# A helical minibinder against 7,8-dihydroneopterin aldolase

The target was 7,8-dihydroneopterin aldolase from Corynebacterium heidelbergense, and the binder was a 75-residue miniprotein. All structures and outcomes here were computed, and none was measured experimentally.

Target sequence: MADRIELIGLEVYGYHGVYDEEKRCGQEFVVDIVVWRDFGAAAQADSIARTTSYVDLADIAVEVACGAGCDLIETVAARIADRISELPGLHAVEVTVHKPQAPIPYPFADVRVVARRSMQGRSAQDRRAQHDEQHRRASGTEQAPAGTGNTPGEGHDGSGDPRAGQ

Starting design: NELLELFKSMNLTLEEMREINRDMQAYFRKLKAAGGDEEEEEELLEIMEAFGEYYQEQKEAEREARRERYRRRRQ

Computed backbone of the complex, before any changes:
């Protein structure tokens, strides 16, 4: 069981979504980041050099979420998770992207997607294969596969989020 | 431009900008659902776009200022 670091409620303004007003006007998104790693040595030495900087986590999230607009927040979450998974010493990462102003014609509190990456317990062969796959997918296909089983839109194409044409 | 000068003159906090932005977007959706005039919709979108840009710039400026103080503080 590993220690963890949580950065919760990072507010970002982004231009993600499939509707023209979303792409043109933007909206608020929220990012939560949880990383699992052992920080016992850092705590024993009281040394920032032996842990993961939450400023680095925030910087990655801001760079992706405030960058080029994506049609899907799944894409945003996946890109943040992929970037964070490259930091040293992490066993796993979980990135949640919130879209509380999603243009859904029903009362609701929030819409969230969660991207997860696990680096612990995988063989070198498995890690290499996943790395190659991510590079291939970044050149022309969608969605990173790891940890993304929480897609709320079976009717993603219209039920609670008008991103059907994404 | 005139919209930018107006926004600056309102002397809004970041939290107030957030609330105004959210409320304008909610209003636009009600207007669109009611079958509003396309000219009216476009005029509102222009205001919303300008306000979103202003708000984003203020957030980025605040974030950058905080980051600079963090970097320079006795670290």
């Amino acid at each position: 069981m590993a220690d963890r670091i949580e950065l919760i409620g990072l507010e970002v303004y982004g231009y993600h979504g499939v509707y023209d007003e979303e792409k043109r006007c933007g909206q608020e998104f929220v990012v939560d980041i949880v990383v699992w790693r052992d920080f016992g040595a850092a705590a024993q030495a009281d040394s920032i050099a032996r842990t993961t900087s939450y400023v680095d986590l925030a910087d990655i999230a801001v760079e992706v979420a405030c960058g080029a607009g994506c049609d899907l927040i799944e894409t945003v979450a996946a890109r943040i998770a992929d970037r964070i998974s490259e930091l040293p010493g992490l066993h796993a990462v979980e990135v949640t992207v919130h879209k509380p102003q999603a243009p859904i014609p029903y009362p609701f509190a929030d819409v969230r997607v969660v991207a997860r990456r696990s680096m612990q317990g995988r063989s070198a062969q498995d890690r290499r294969a996943q790395h190659d796959e991510q590079h291939r997918r970044a050149s022309g296909t969608e969605q990173a596969p790891a940890g993304t089983g929480n897609t709320p839109g079976e009717g993603h194409d219209g039920s609670g989020d008008p991103r059907a044409g994404q | 431009n005139e919209l930018l000068e107006l926004f600056k003159s309102m002397n809004l906090t970041l939290e107030e900008m957030r609330e105004i932005n959210r409320d304008m977007q909610a209003y636009f959706r009600k207007l669109k659902a009611a079958g509003g005039d396309e000219e009216e919709e476009e005029e509102l979108l222009e205001i919303m776009e300008a306000f979103g840009e202003y708000y984003q710039e203020q957030k980025e400026a605040e974030r950058e200022a905080r980051r600079e103080r963090y970097r320079r503080r006795r670290q």

The starting design met the target with its second and third helices. On helix 2, R18 paired with target E11, while Q25 and R29 hydrogen-bonded to the loop backbone at target G26 and Q101, respectively. On helix 3, E42 and E49 formed salt bridges with target R24, and Y55, Q56 and K59 gathered around target Y13. Farther along, binder R67 paired with target D59.

Each variant was made from the reference, the best design so far, and compared with it. Substitutions always name binder residues.

## 1. Q25R+Y55F

Q25R+Y55F improved predicted binding. R25 kept the hydrogen bond to the target G26 backbone, added another to the target Q101 backbone and lay against target Q27, suggesting that the longer side chain could span both loops. F55 still rested on target Y13 and E28 but lacked the hydroxyl to bond with E28. Their contributions were not separated, and both entered the reference.

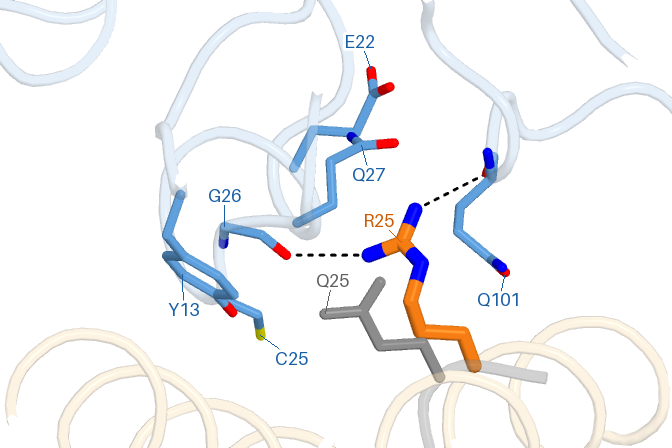
Q25R near target G26, Q27 and Q101, with the old side chain gray, the new one orange and target residues blue. The close-ups each come from a single predicted structure, whose polar contacts are dashed; only those that persist from model to model count as bonds in the text.

## 2. R22I+E49Q

R22I+E49Q left predicted binding essentially unchanged. I22 leaned on target Q101 as arginine had, and Q49 replaced the salt bridge to target R24 with a hydrogen bond. A neutral amide of similar length seemed an adequate partner, but the reference was kept.

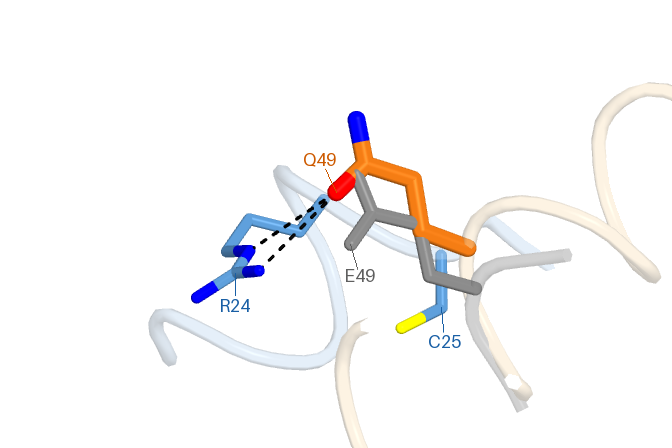
E49Q beside target R24 and C25.

## 3. N21V+Q56I

N21V+Q56I was a far poorer predicted binder. Binder position 21 only grazed the target with either residue. I56 still lay against target Y13 and Y15 but could not hydrogen-bond to Y15, and binder R25 lost its bond to target Q101. These polar losses may explain the drop.

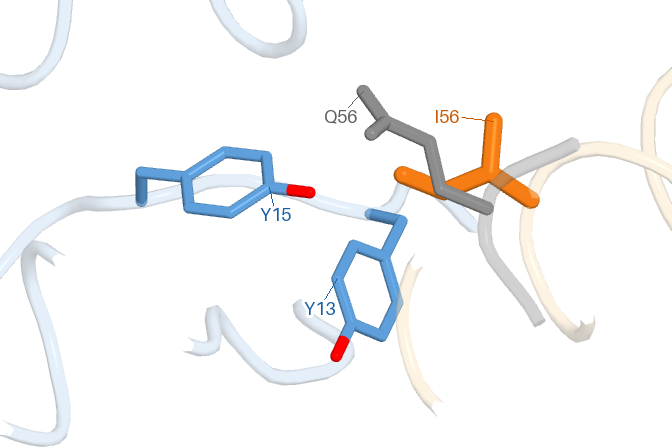
Q56I with target Y13 and Y15.

## 4. S9A+R22E

With S9A+R22E, computed binding stayed about level, and neither was retained. Position 9, on binder helix 1, had no lasting target contact. E22 stayed against target Q101 and added a hydrogen bond, so this neutral amide apparently tolerated either charge nearby.

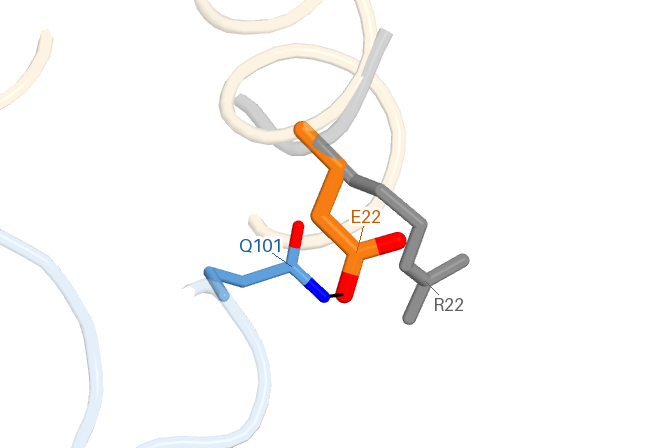
R22E next to target Q101.

## 5. Q56P

Q56P made the modelled interaction much weaker. Proline still touched target Y13 but gave up both packing and hydrogen bonding with target Y15. The binder's G52 backbone bonded to that tyrosine instead, while R22 and R25 lost interactions with target Q101. Lacking a backbone NH, proline may also have strained helix 3.

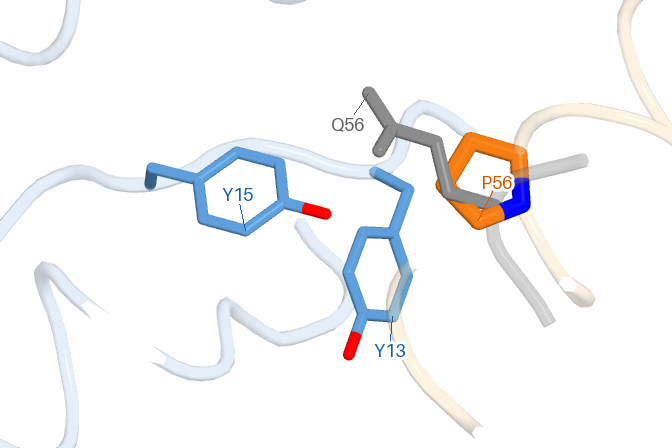
Q56P with target Y13 and Y15.

## 6. E49N

Computed binding went down with E49N. Glutamate had lain along target R24 in a salt bridge, whereas asparagine only brushed it. The binder shifted, and its R25 lost the bond to target Q101. Since glutamine had been tolerated in variant 2, shorter reach was a likelier cause than lost charge.

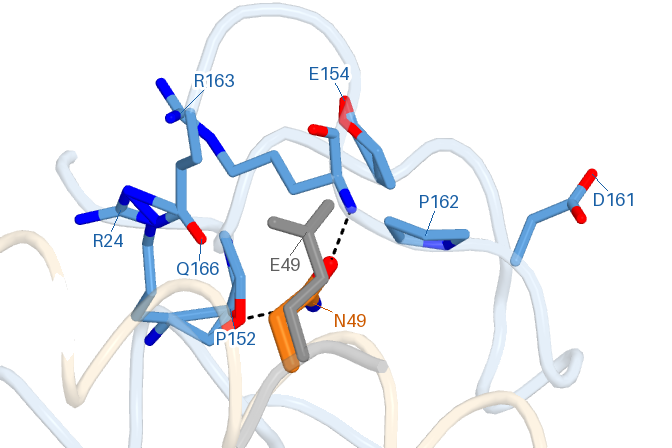
E49N near target R24, D161 and R163, with the old binder laid onto the new pose.

## 7. R22N+G52L

R22N+G52L was expected to be a much weaker binder. The complex could not be modelled reliably, so no new contacts could explain the result. Binder R22 had rested on target Q101, and G52 had sat close to target Y13, Y15 and C25. Leucine may have been too bulky there, though it was not tested alone.

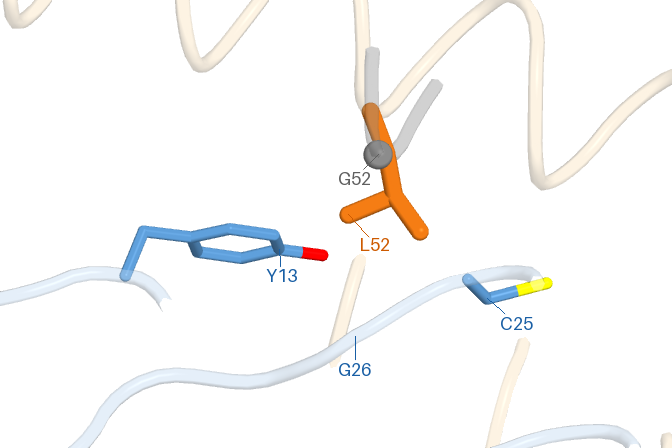
G52L with target Y13, C25 and G26.

## 8. E42K+R63K

E42K+R63K sharply reduced predicted binding. K42 lost the salt bridge to target R24, plausibly because like charges repel. K63 traded packing against target V62 for a hydrogen bond to the target E11 backbone. The binder also moved, losing contacts at R25, Q56 and K59, so the blame could not be assigned to one substitution.

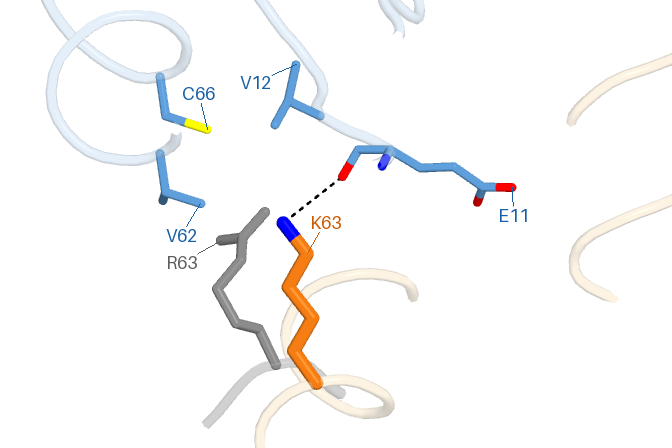
R63K among target E11, V12, V62 and C66.

## 9. Q56P+Y70N

Computed binding fell steeply with Q56P+Y70N. P56 again lost target Y15, and N70 gave up a glancing contact with target V55. The binder settled differently, gaining hydrogen bonds to target Q101 but releasing target V62 and D59. Variant 5 suggested that proline alone could account for a loss this large.

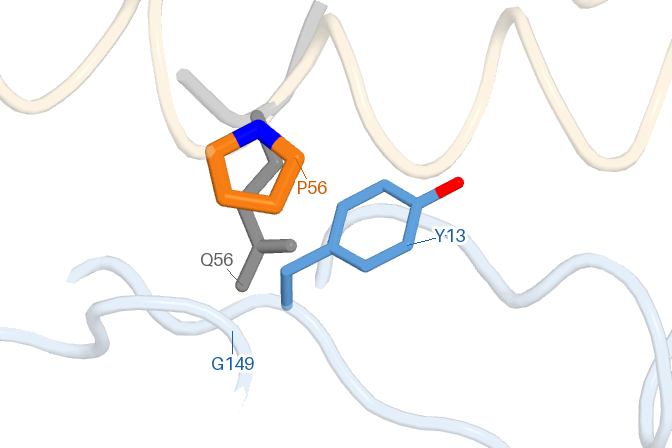
Q56P near target Y13 and G149, with the old binder superimposed on the new pose.

## 10. N21F+E49D

N21F+E49D gave a much poorer predicted binder. F21 made fuller contact with target Y13, and D49 preserved the salt bridge to target R24. However, binder R25 lost its interactions with target G26, Q27 and Q101. The larger ring or the shorter acid may have disturbed that network indirectly.

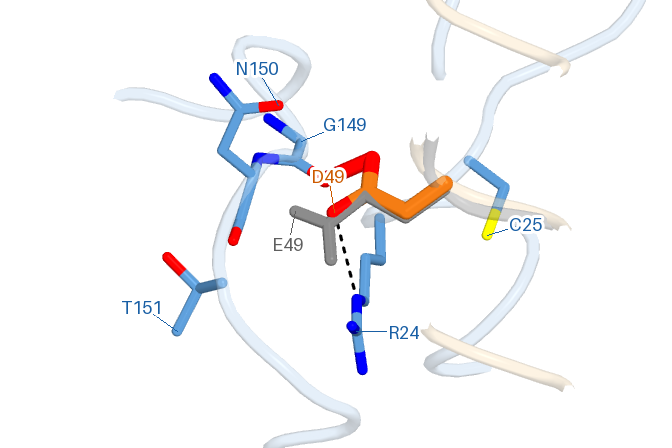
E49D near target R24 and C25, with the old binder overlaid on the new pose.

## 11. F28K+R63E

The modelled interaction became far weaker with F28K+R63E. K28 replaced ring packing against target E21 with a salt bridge, while E63 kept little contact with target V62. Binder R67 lost its pairing with target D59, and R25 its bond to target Q101. Lost packing, or an acid placed near an acidic target helix, could have outweighed the new charge pair.

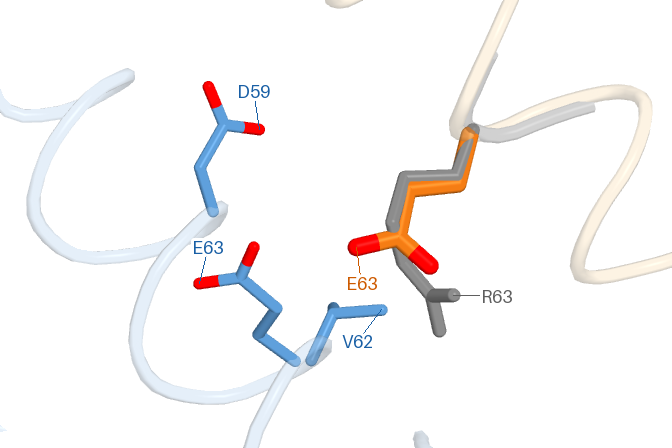
R63E beside target D59, V62 and E63, with the old binder laid onto the new pose.

## 12. R29Y

R29Y was a better predicted binder. Arginine had rested against target P103; tyrosine kept that contact and both packed against and hydrogen-bonded to target E21. A ring tipped with a hydroxyl appeared well suited to a proline beside a carboxylate. R29Y joined Q25R+Y55F in the reference.

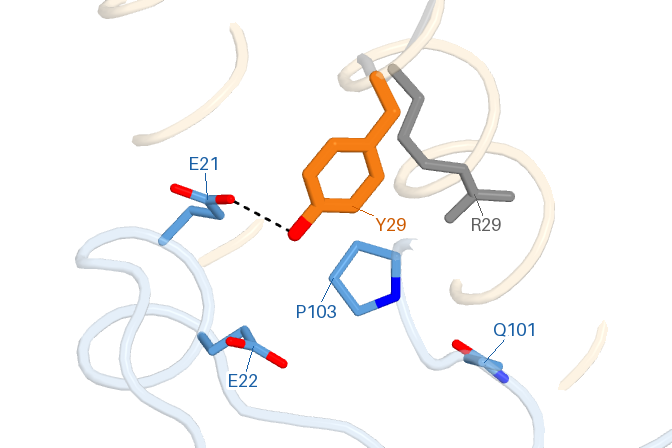
R29Y with target E21, E22, Q101 and P103.

## 13. I20V+E46D

Predicted binding was about the same with I20V+E46D, and the reference stood. Binder position 20 made no stable target contact. D46 turned a marginal contact with target R24 into a salt bridge, perhaps redundant because binder E42 and E49 already engaged that arginine.

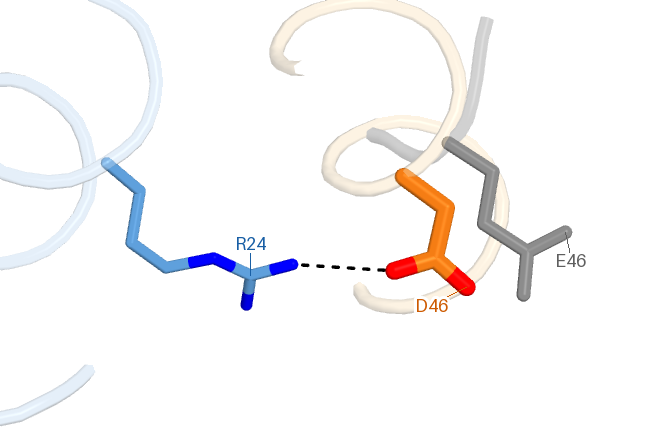
E46D next to target R24.

## 14. I47L

I47L made no appreciable difference to computed binding and was not kept. Neither hydrophobic side chain at this helix 3 position engaged the target consistently.

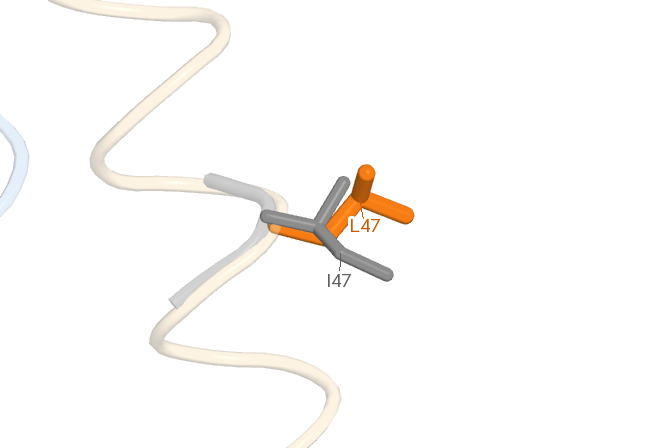
I47L, with no target residue close enough to draw.

## 15. E19Q

With E19Q, the modelled interaction held steady. Neither acid nor amide had a lasting target contact from this helix 2 position. Binder N21 gained a hydrogen bond to target Y13 without evident benefit, and the substitution was set aside.

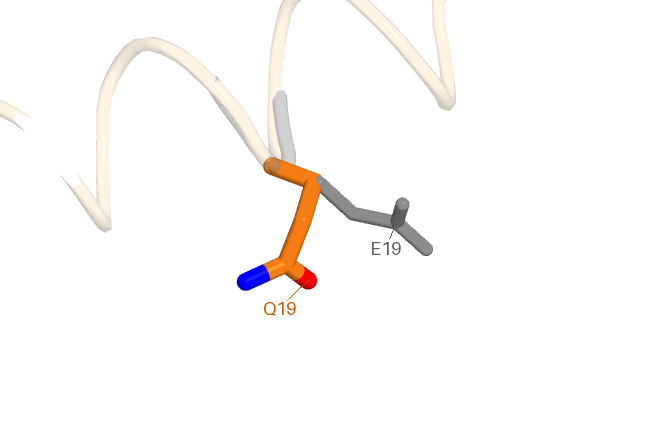
E19Q, with no target residue near enough to show.

## 16. N21F+R22Y

Computed binding went up with N21F+R22Y, and both entered the reference. Where asparagine had made only slight contact, F21 lay against target C25 and G26. Y22 kept contact with target Q101, packed against target E28 and hydrogen-bonded to its side chain and backbone. Binder R25 exchanged its bond to target G26 for one to Q27, and binder R18 lost its salt bridge to target E11. N21F had fared badly in variant 10, so its value probably depended on the accompanying substitution, or Y22 supplied the gain.

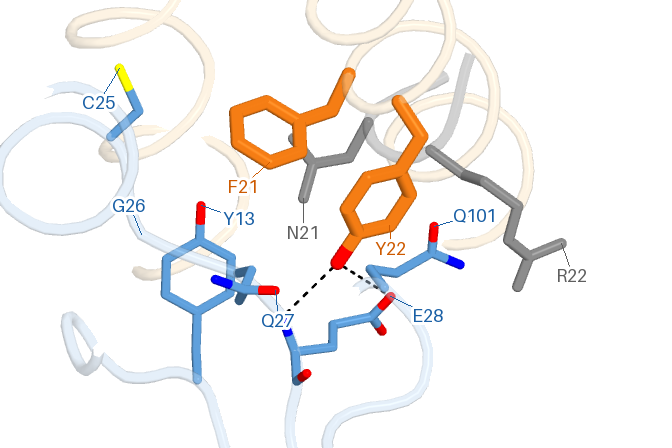
N21F+R22Y among target C25, G26, E28 and Q101.

## The resulting design

The best design carried N21F+R22Y+Q25R+R29Y+Y55F. It was a far better predicted binder than the start, with a confidently modelled interface.

Final sequence: NELLELFKSMNLTLEEMREIFYDMRAYFYKLKAAGGDEEEEEELLEIMEAFGEYFQEQKEAEREARRERYRRRRQ

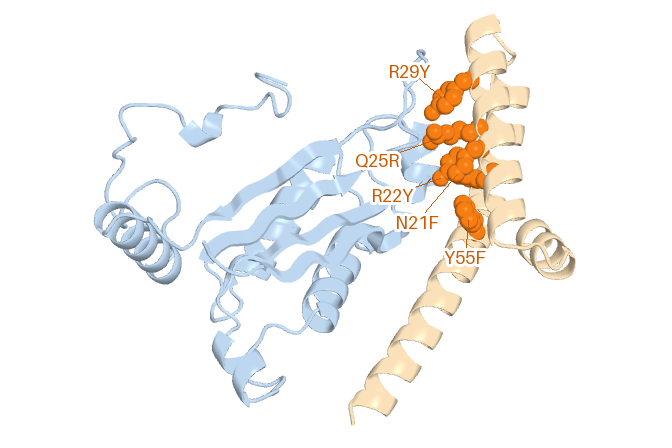
The final complex, with the target pale blue, the binder pale orange and side chains that differ from the start as orange spheres.

## What this target wants

On binder helix 2, the predictions favored aromatic rings and far-reaching hydrogen-bond donors: F21 against target C25 and G26, Y22 at target E28, R25 at the target Q101 backbone, and F28 and Y29 around target E21. Of the retained substitutions, only R29Y was isolated.

On helix 3, they favored E42 and a long polar residue at 49 facing target R24, an aromatic at 55 against target Y13, and Q56 bonded to target Y15. Binder K59 paired with target E11 and E28, R63 lay on target V62, and R67 paired with target D59.

They disfavored proline at binder position 56 and asparagine at 49. Paired substitutions also cautioned against isoleucine at 56, bulk at 52 and charge reversal at 42 or 63. Many weaker predicted binders had lost the bond from R25 to target Q101, and an added salt bridge did not by itself ensure better predicted binding.